# Antibody substitutions at the surface of TIM50

The target is the FCP1 homology domain of the mitochondrial import inner membrane translocase subunit TIM50 from Gibberella zeae.

Target sequence: TFERPYTLCLSLDDLLIHSEWTREHGWRIAKRPGVDYFIRYLSQYYELVLFTTTPYATGEPVMRKLDPFRLILWPLYREATKFEDGEIVKDLSYLNRDLSKVIIIDTKAKHVRNQPDNAIILDPWKGDKDDKNLVNLIPFLEYI

Starting Fv, with heavy chain (HC) and light chain (LC) each numbered sequentially: VH: QVQLVQSGGGVVQPGRSLKLSCLASGYDFTYYAMNWVKQRPGRGLEWIGRILTESGGTHYNQDFKDRFTISRDKSKNTLYLQMNSLRPEDTAVYYCARIFNIALSDWGQGTLVTVSS VL: DIQMTQSPSTLSASVGDRVTITCKASENVRLRLSWYQQKPGKAPKLLIYGIAFLQTGVPSRFSGSGSGTDFTLTISSLQPDDFATYYCGQTASLPRTFGQGTKVEVK

Predicted starting complex, target first:
Amino acid sequence: TFERPYTLCLSLDDLLIHSEWTREHGWRIAKRPGVDYFIRYLSQYYELVLFTTTPYATGEPVMRKLDPFRLILWPLYREATKFEDGEIVKDLSYLNRDLSKVIIIDTKAKHVRNQPDNAIILDPWKGDKDDKNLVNLIPFLEYI
Amino acid sequence: QVQLVQSGGGVVQPGRSLKLSCLASGYDFTYYAMNWVKQRPGRGLEWIGRILTESGGTHYNQDFKDRFTISRDKSKNTLYLQMNSLRPEDTAVYYCARIFNIALSDWGQGTLVTVSS
Amino acid sequence: DIQMTQSPSTLSASVGDRVTITCKASENVRLRLSWYQQKPGKAPKLLIYGIAFLQTGVPSRFSGSGSGTDFTLTISSLQPDDFATYYCGQTASLPRTFGQGTKVEVK
Repeated sequence: TFERPYTLCLSLDDLLIHSEWTREHGWRIAKRPGVDYFIRYLSQYYELVLFTTTPYATGEPVMRKLDPFRLILWPLYREATKFEDGEIVKDLSYLNRDLSKVIIIDTKAKHVRNQPDNAIILDPWKGDKDDKNLVNLIPFLEYI
Repeated sequence: QVQLVQSGGGVVQPGRSLKLSCLASGYDFTYYAMNWVKQRPGRGLEWIGRILTESGGTHYNQDFKDRFTISRDKSKNTLYLQMNSLRPEDTAVYYCARIFNIALSDWGQGTLVTVSS
Repeated sequence: DIQMTQSPSTLSASVGDRVTITCKASENVRLRLSWYQQKPGKAPKLLIYGIAFLQTGVPSRFSGSGSGTDFTLTISSLQPDDFATYYCGQTASLPRTFGQGTKVEVK
């Protein structure tokens, strides 16, 4: 029988990139140190899913540059999120996956509150170019 | 600082009921599942069940589902365990625990329940 | 239900020893394996989550390893504060389950 791969869901803003408004250049997007390697390496171990609160129109151009080889095969934007009690929820029940095989990494617990058992919550990345926290996750995520 | 402060234990006779409380502070209570864990004297840890604090949805270990009920009060940041028809084998320390980052990361201090005739 | 089996049940050791405790799951628990320390009269304390992630405030002499169904907690150089009972636990499925515990006691 066909067996489904294990699934790693990733947020976008303040996990993989950081966006800033500047007076001189408008919105600027920085890539988190090590993000290209992170995506490339973990795509060998996981079905990678993007699950972001960023709207499709804004997020899709960002993802074309960030992930040009489409290693994140399933990009889910704001239009795929659920709205409950005035707040966005990334509801994993809609993934059609065995949730015992799903992990979501996010920076805001409120977005993943419908399945808190599946969430790893990290501090938001705010543009520190010396950050090593994304790359330091890789050895632990290899334990699939 | 996450704190889970437990109360409500004591000595009771078999057949009676008891309701345990676990007051949470230091985090957004409705964003995380809460669990109850039983530990008999000198024994290991036994999971009783958990509640999704936002929705109220529960899941129980089958050994407890007929007599024990987990609930919460979102406005008081408080988790409850209602224990009915208590038996001597229910004598144990009961812990509340919060799941965070796929583990039971924060635990209350424990509440002793003694059921004796 | 996923059964968790620890070995040994009791371990006698001296300060400075390298201590290894193993945990075997009856099914693949993937990343959702944790280790807890418990001293008499106290609540369990999380040491390791996600097989090998060290919880904040836990000394670096503690480490975790393994995959799938076979996991190991290692204390590289046992300290007096480390005499305690250790449990593995899984959150991969409901009901959540724990190993029976390993008591580390002074030799």

All structures here are computed, so every effect on binding is a prediction rather than a measurement.

## Around target D117

What does HC I102→L do in CDR-H3, where isoleucine only grazes target D117, A119 and I120? It is predicted to improve binding, and the variant becomes the parent. Leucine settles against target N118 and I120, while LC R30 gains a salt bridge to target E3. Moving the branch farther from the backbone probably lets the same hydrophobic bulk fit more closely.

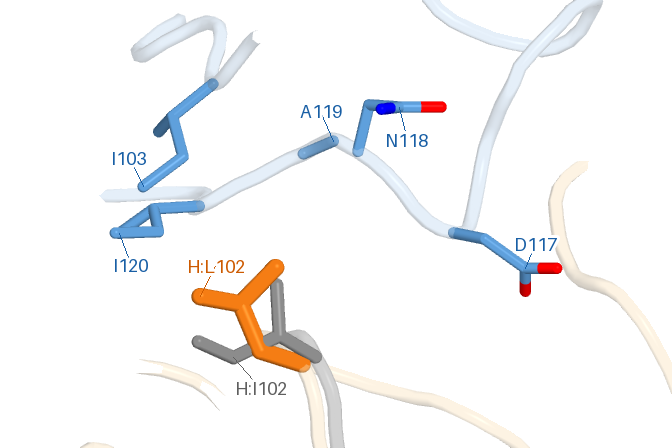
HC I102→L beside target I103, D117, N118, A119 and I120, with the old side chain gray, the new one orange and target residues blue. Throughout, dashed lines are the polar contacts of just the one model drawn; some don't hold up in repeat predictions, and the text doesn't count them.

HC R50 in CDR-H2 forms a salt bridge with target D117, so what follows from HC R50→W? The variant ranks far lower, and the model cannot place it reliably on the target. Lost charge pairing and the bulky ring are both plausible causes.

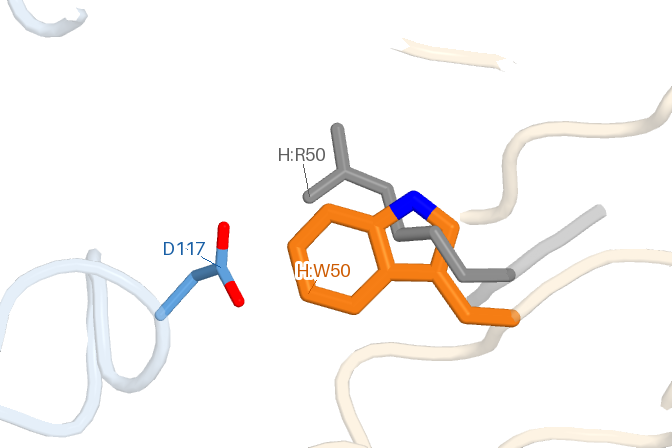
HC R50→W near target D117.

How does HC R50→Q fare, with a slimmer, polar residue replacing that same partner of target D117? It is strongly disfavored by the calculation, again without a dependable binding arrangement. Since two very different neutral residues both rank so low, arginine's positive charge probably matters. The parent keeps it.

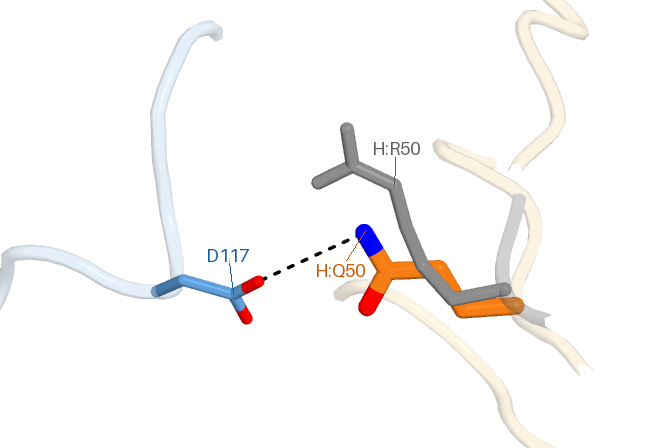
HC R50→Q near target D117.

What about HC I99→V/LC G50→K, where the CDR-H3 isoleucine rests against target D117 and the CDR-L2 glycine just brushes target F140? The pair is much less likely to bind, by the model, which settles on no trustworthy complex. Valine may leave a gap, or lysine may put charge against a hydrophobic surface; this trial cannot separate the two.

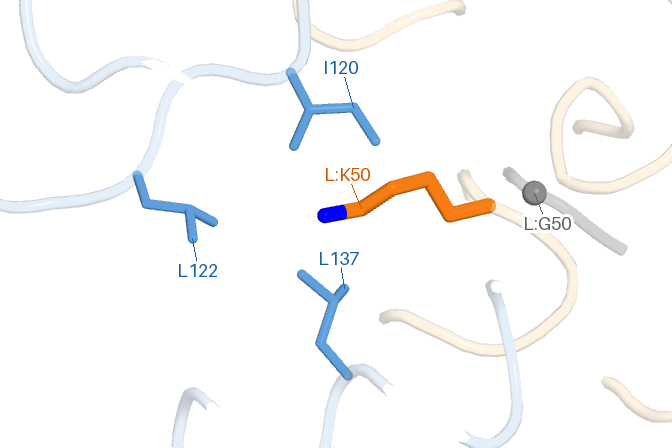
LC G50→K near target I120, L122 and L137.

HC L52 in CDR-H2 lies against target P116; what changes with HC L52→F? Predicted binding stays about level, and the parent stands. The ring still meets target P116, while LC R30 loses its bridge to target E3 and LC R32 its hydrogen bond to the target V102 backbone. Either hydrophobic residue seems adequate against the proline.

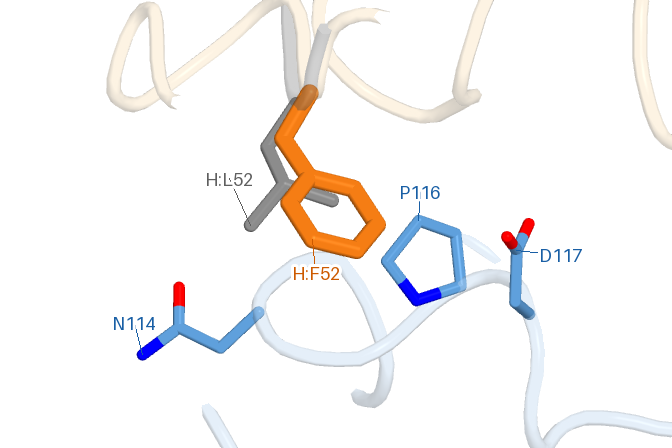
HC L52→F with target N114, P116 and D117.

## The light-chain loops and CDR-H3

What happens with LC R30→Y in CDR-L1, where arginine pairs with target E3 and touches target Y6 and I144? The ranking hardly moves, so arginine stays. Tyrosine contacts target Y6 and K101, and neighboring LC L31 reaches target I144. The E3 bridge appears dispensable, or else the new packing offsets its loss.

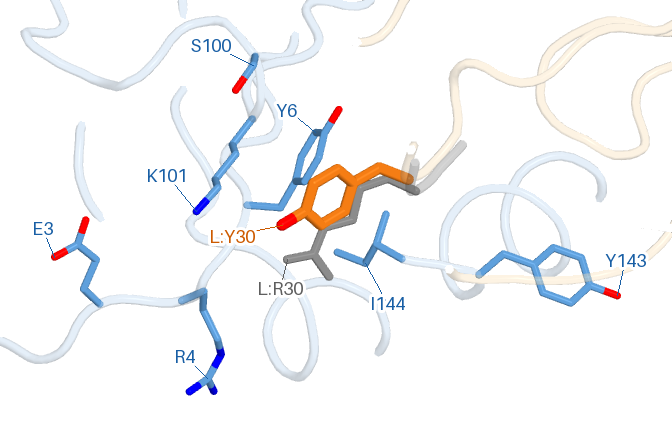
LC R30→Y among target E3, R4, Y6, S100, K101, Y143 and I144.

Where does HC I99→F lead, given that this isoleucine lies against target D117? The calculation favors it, making it the new parent. Phenylalanine keeps that contact. HC E54 gains a salt bridge to target R113 but also nears the like-charged target E84, while HC L102 leaves target N118 and LC R32 loses its bond to the target V102 backbone. The larger ring may fill the space better, though these mixed changes offer no clear explanation.

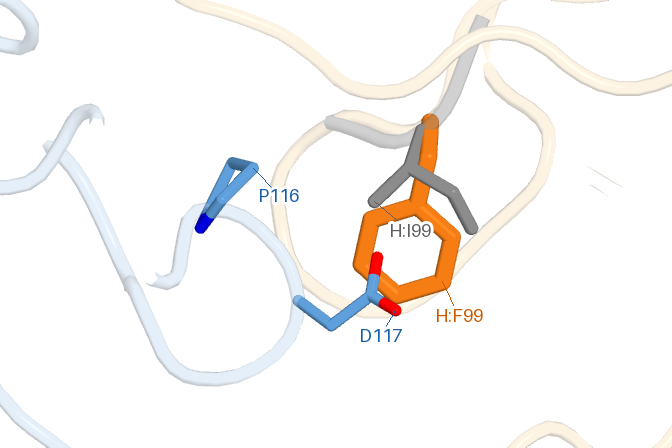
HC I99→F beside target P116 and D117.

LC A52 in CDR-L2 has no consistent target contact in this parent, so what does LC A52→I bring? The model sees little difference, and alanine remains. Isoleucine does reach target F140, but a touch at what may be the edge of the patch seems to add little.

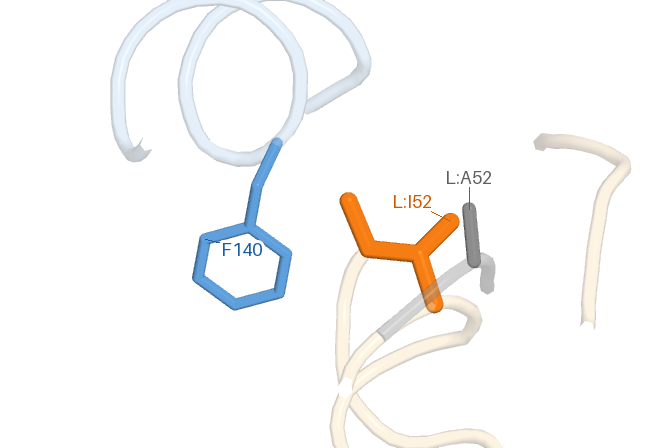
LC A52→I beside target F140.

## The first loop of each chain

Next comes HC A33→S/LC L31→M: what happens when a CDR-H1 alanine that skims target P116 and D117 changes along with a CDR-L1 leucine that touches target I103? The variant ranks far higher, and both substitutions enter the parent. Serine hydrogen-bonds to target D117, methionine lies against target F140, and HC L102 now meets target I103. A small hydroxyl plausibly suits the aspartate, and a flexible nonpolar chain the aromatic ring, but neither can be credited alone.

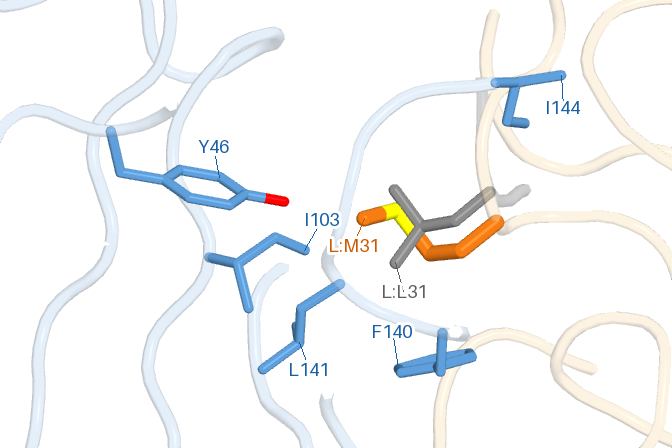
LC L31→M among target Y46, I103, F140, L141 and I144.

HC Y31 in CDR-H1 covers target A109, K110 and R113, and LC F53 in CDR-L2 contacts target L137 and F140; what is the effect of HC Y31→D/LC F53→L? The pair ranks about level with the parent and is not kept. Aspartate retains target A109 and K110 and forms a salt bridge with the lysine, but HC E54 loses its bridge to target R113. Leucine keeps only target F140, and LC M31 gains target Y143. These gains and losses may roughly cancel.

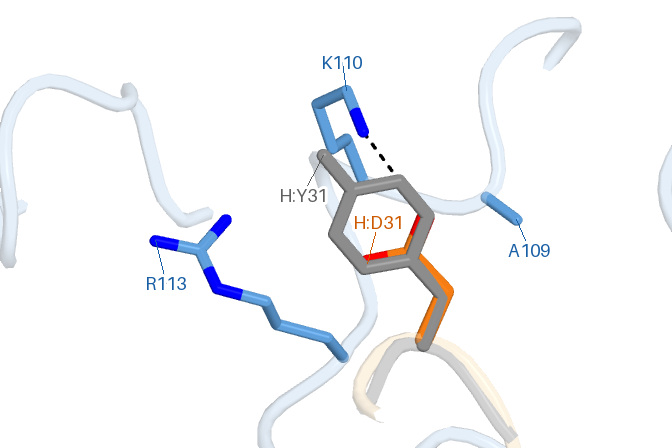
HC Y31→D facing target A109, K110 and R113.

How does the opposite charge, HC Y31→K, compare with tyrosine on target A109, K110 and R113? It is predicted to impair binding severely, so tyrosine stays. Lysine keeps all three contacts and even pairs with target E87, but brings its positive charge close to target R113. Repulsion is the likely cost, consistent with this basic patch accepting tyrosine or, in the previous pair, aspartate.

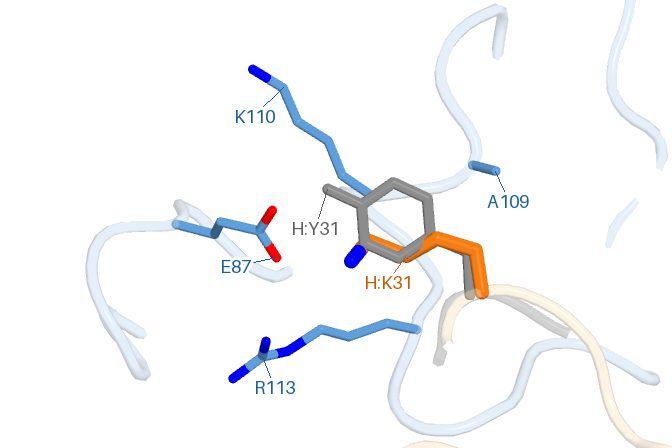
HC Y31→K with target E87, A109, K110 and R113.

What comes of HC S33→L/LC M31→S, replacing the serine bonded to target D117 and the methionine resting on target F140? By the model, this variant is far less likely to bind, and the parent is unchanged. Leucine presses against target P116 and D117 with no hydroxyl to offer. The bridges from HC R50 to target D117 and HC E54 to target R113 disappear, although LC R32 gains one to D117. The new LC serine still touches target F140 and bonds to its backbone. Crowding at the aspartate and reduced hydrophobic cover could each contribute.

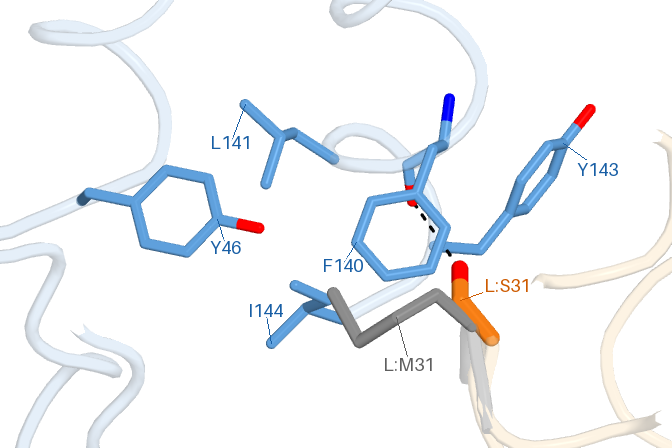
LC M31→S among target Y46, F140, L141, Y143 and I144.

## Around target L137 and F140

LC N28 in CDR-L1 and LC G50 only brush target I144 and F140, respectively; what does LC N28→I/LC G50→F do? Predicted binding is essentially unchanged, and neither is adopted. Isoleucine remains marginal, while phenylalanine meets target I120 and L137. Among other shifts, HC N101 loses its packing against target I120 and HC L102 against target F140, suggesting that the ring trades one set of contacts for another.

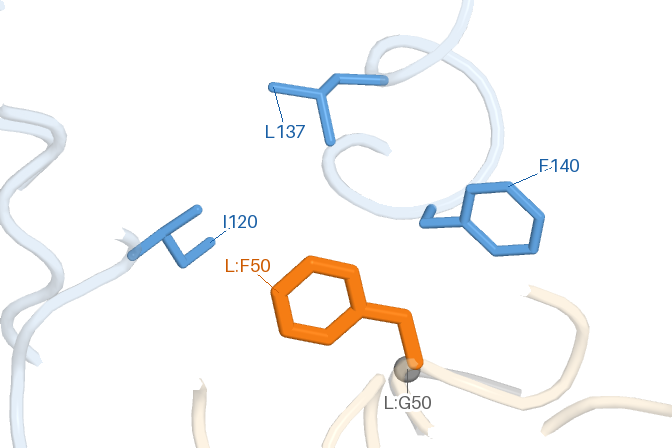
LC G50→F near target I120, L137 and F140.

And what does LC F53→L do by itself, in place of the ring against target L137 and F140? The calculation has no real preference, so phenylalanine is retained. Leucine holds only target F140, and LC M31 gains a backbone-to-backbone hydrogen bond with target Y143. An aromatic ring seems optional here, which also suggests that HC Y31→D is roughly neutral in the earlier pair.

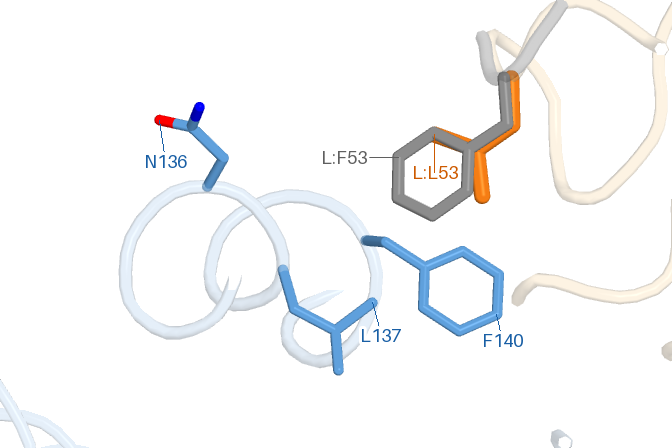
LC F53→L with target N136, L137 and F140.

## The interface as a whole

The best design overall carries HC A33→S/HC I99→F/HC I102→L/LC L31→M. It ranks far above the starting antibody, and its interface is predicted with confidence.

Final sequence: VH: QVQLVQSGGGVVQPGRSLKLSCLASGYDFTYYSMNWVKQRPGRGLEWIGRILTESGGTHYNQDFKDRFTISRDKSKNTLYLQMNSLRPEDTAVYYCARFFNLALSDWGQGTLVTVSS VL: DIQMTQSPSTLSASVGDRVTITCKASENVRMRLSWYQQKPGKAPKLLIYGIAFLQTGVPSRFSGSGSGTDFTLTISSLQPDDFATYYCGQTASLPRTFGQGTKVEVK

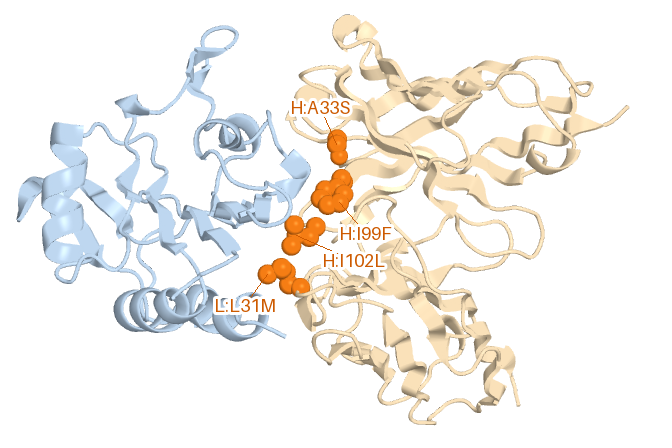
The final complex, with the target pale blue, the binder pale orange and side chains that differ from the start as orange spheres.

The predictions favor surrounding target D117 with positive charge and hydrogen-bond donors: HC R50 and LC R96 form salt bridges, HC S33 supplies a hydroxyl, and LC R32 bonds to the backbone, with the HC F99 ring alongside. Of the residues tried at HC 50, only arginine gives a credible complex.

They also favor nonpolar cover for target I103, I120, L137 and F140, shared among HC L102, LC M31 and LC F53, where leucine also serves. HC F100 and N101 hold target I121 through packing and a backbone hydrogen bond, though neither is varied. Extra hydrophobic bulk at HC 52 or LC 52 brings no predicted gain.

Against target K110 and R113, the model accepts tyrosine or aspartate at HC 31 and disfavors lysine. It also argues against neutral replacements for HC R50 and against two combinations whose members are not tested alone: HC V99 with LC K50, and HC L33 with LC S31.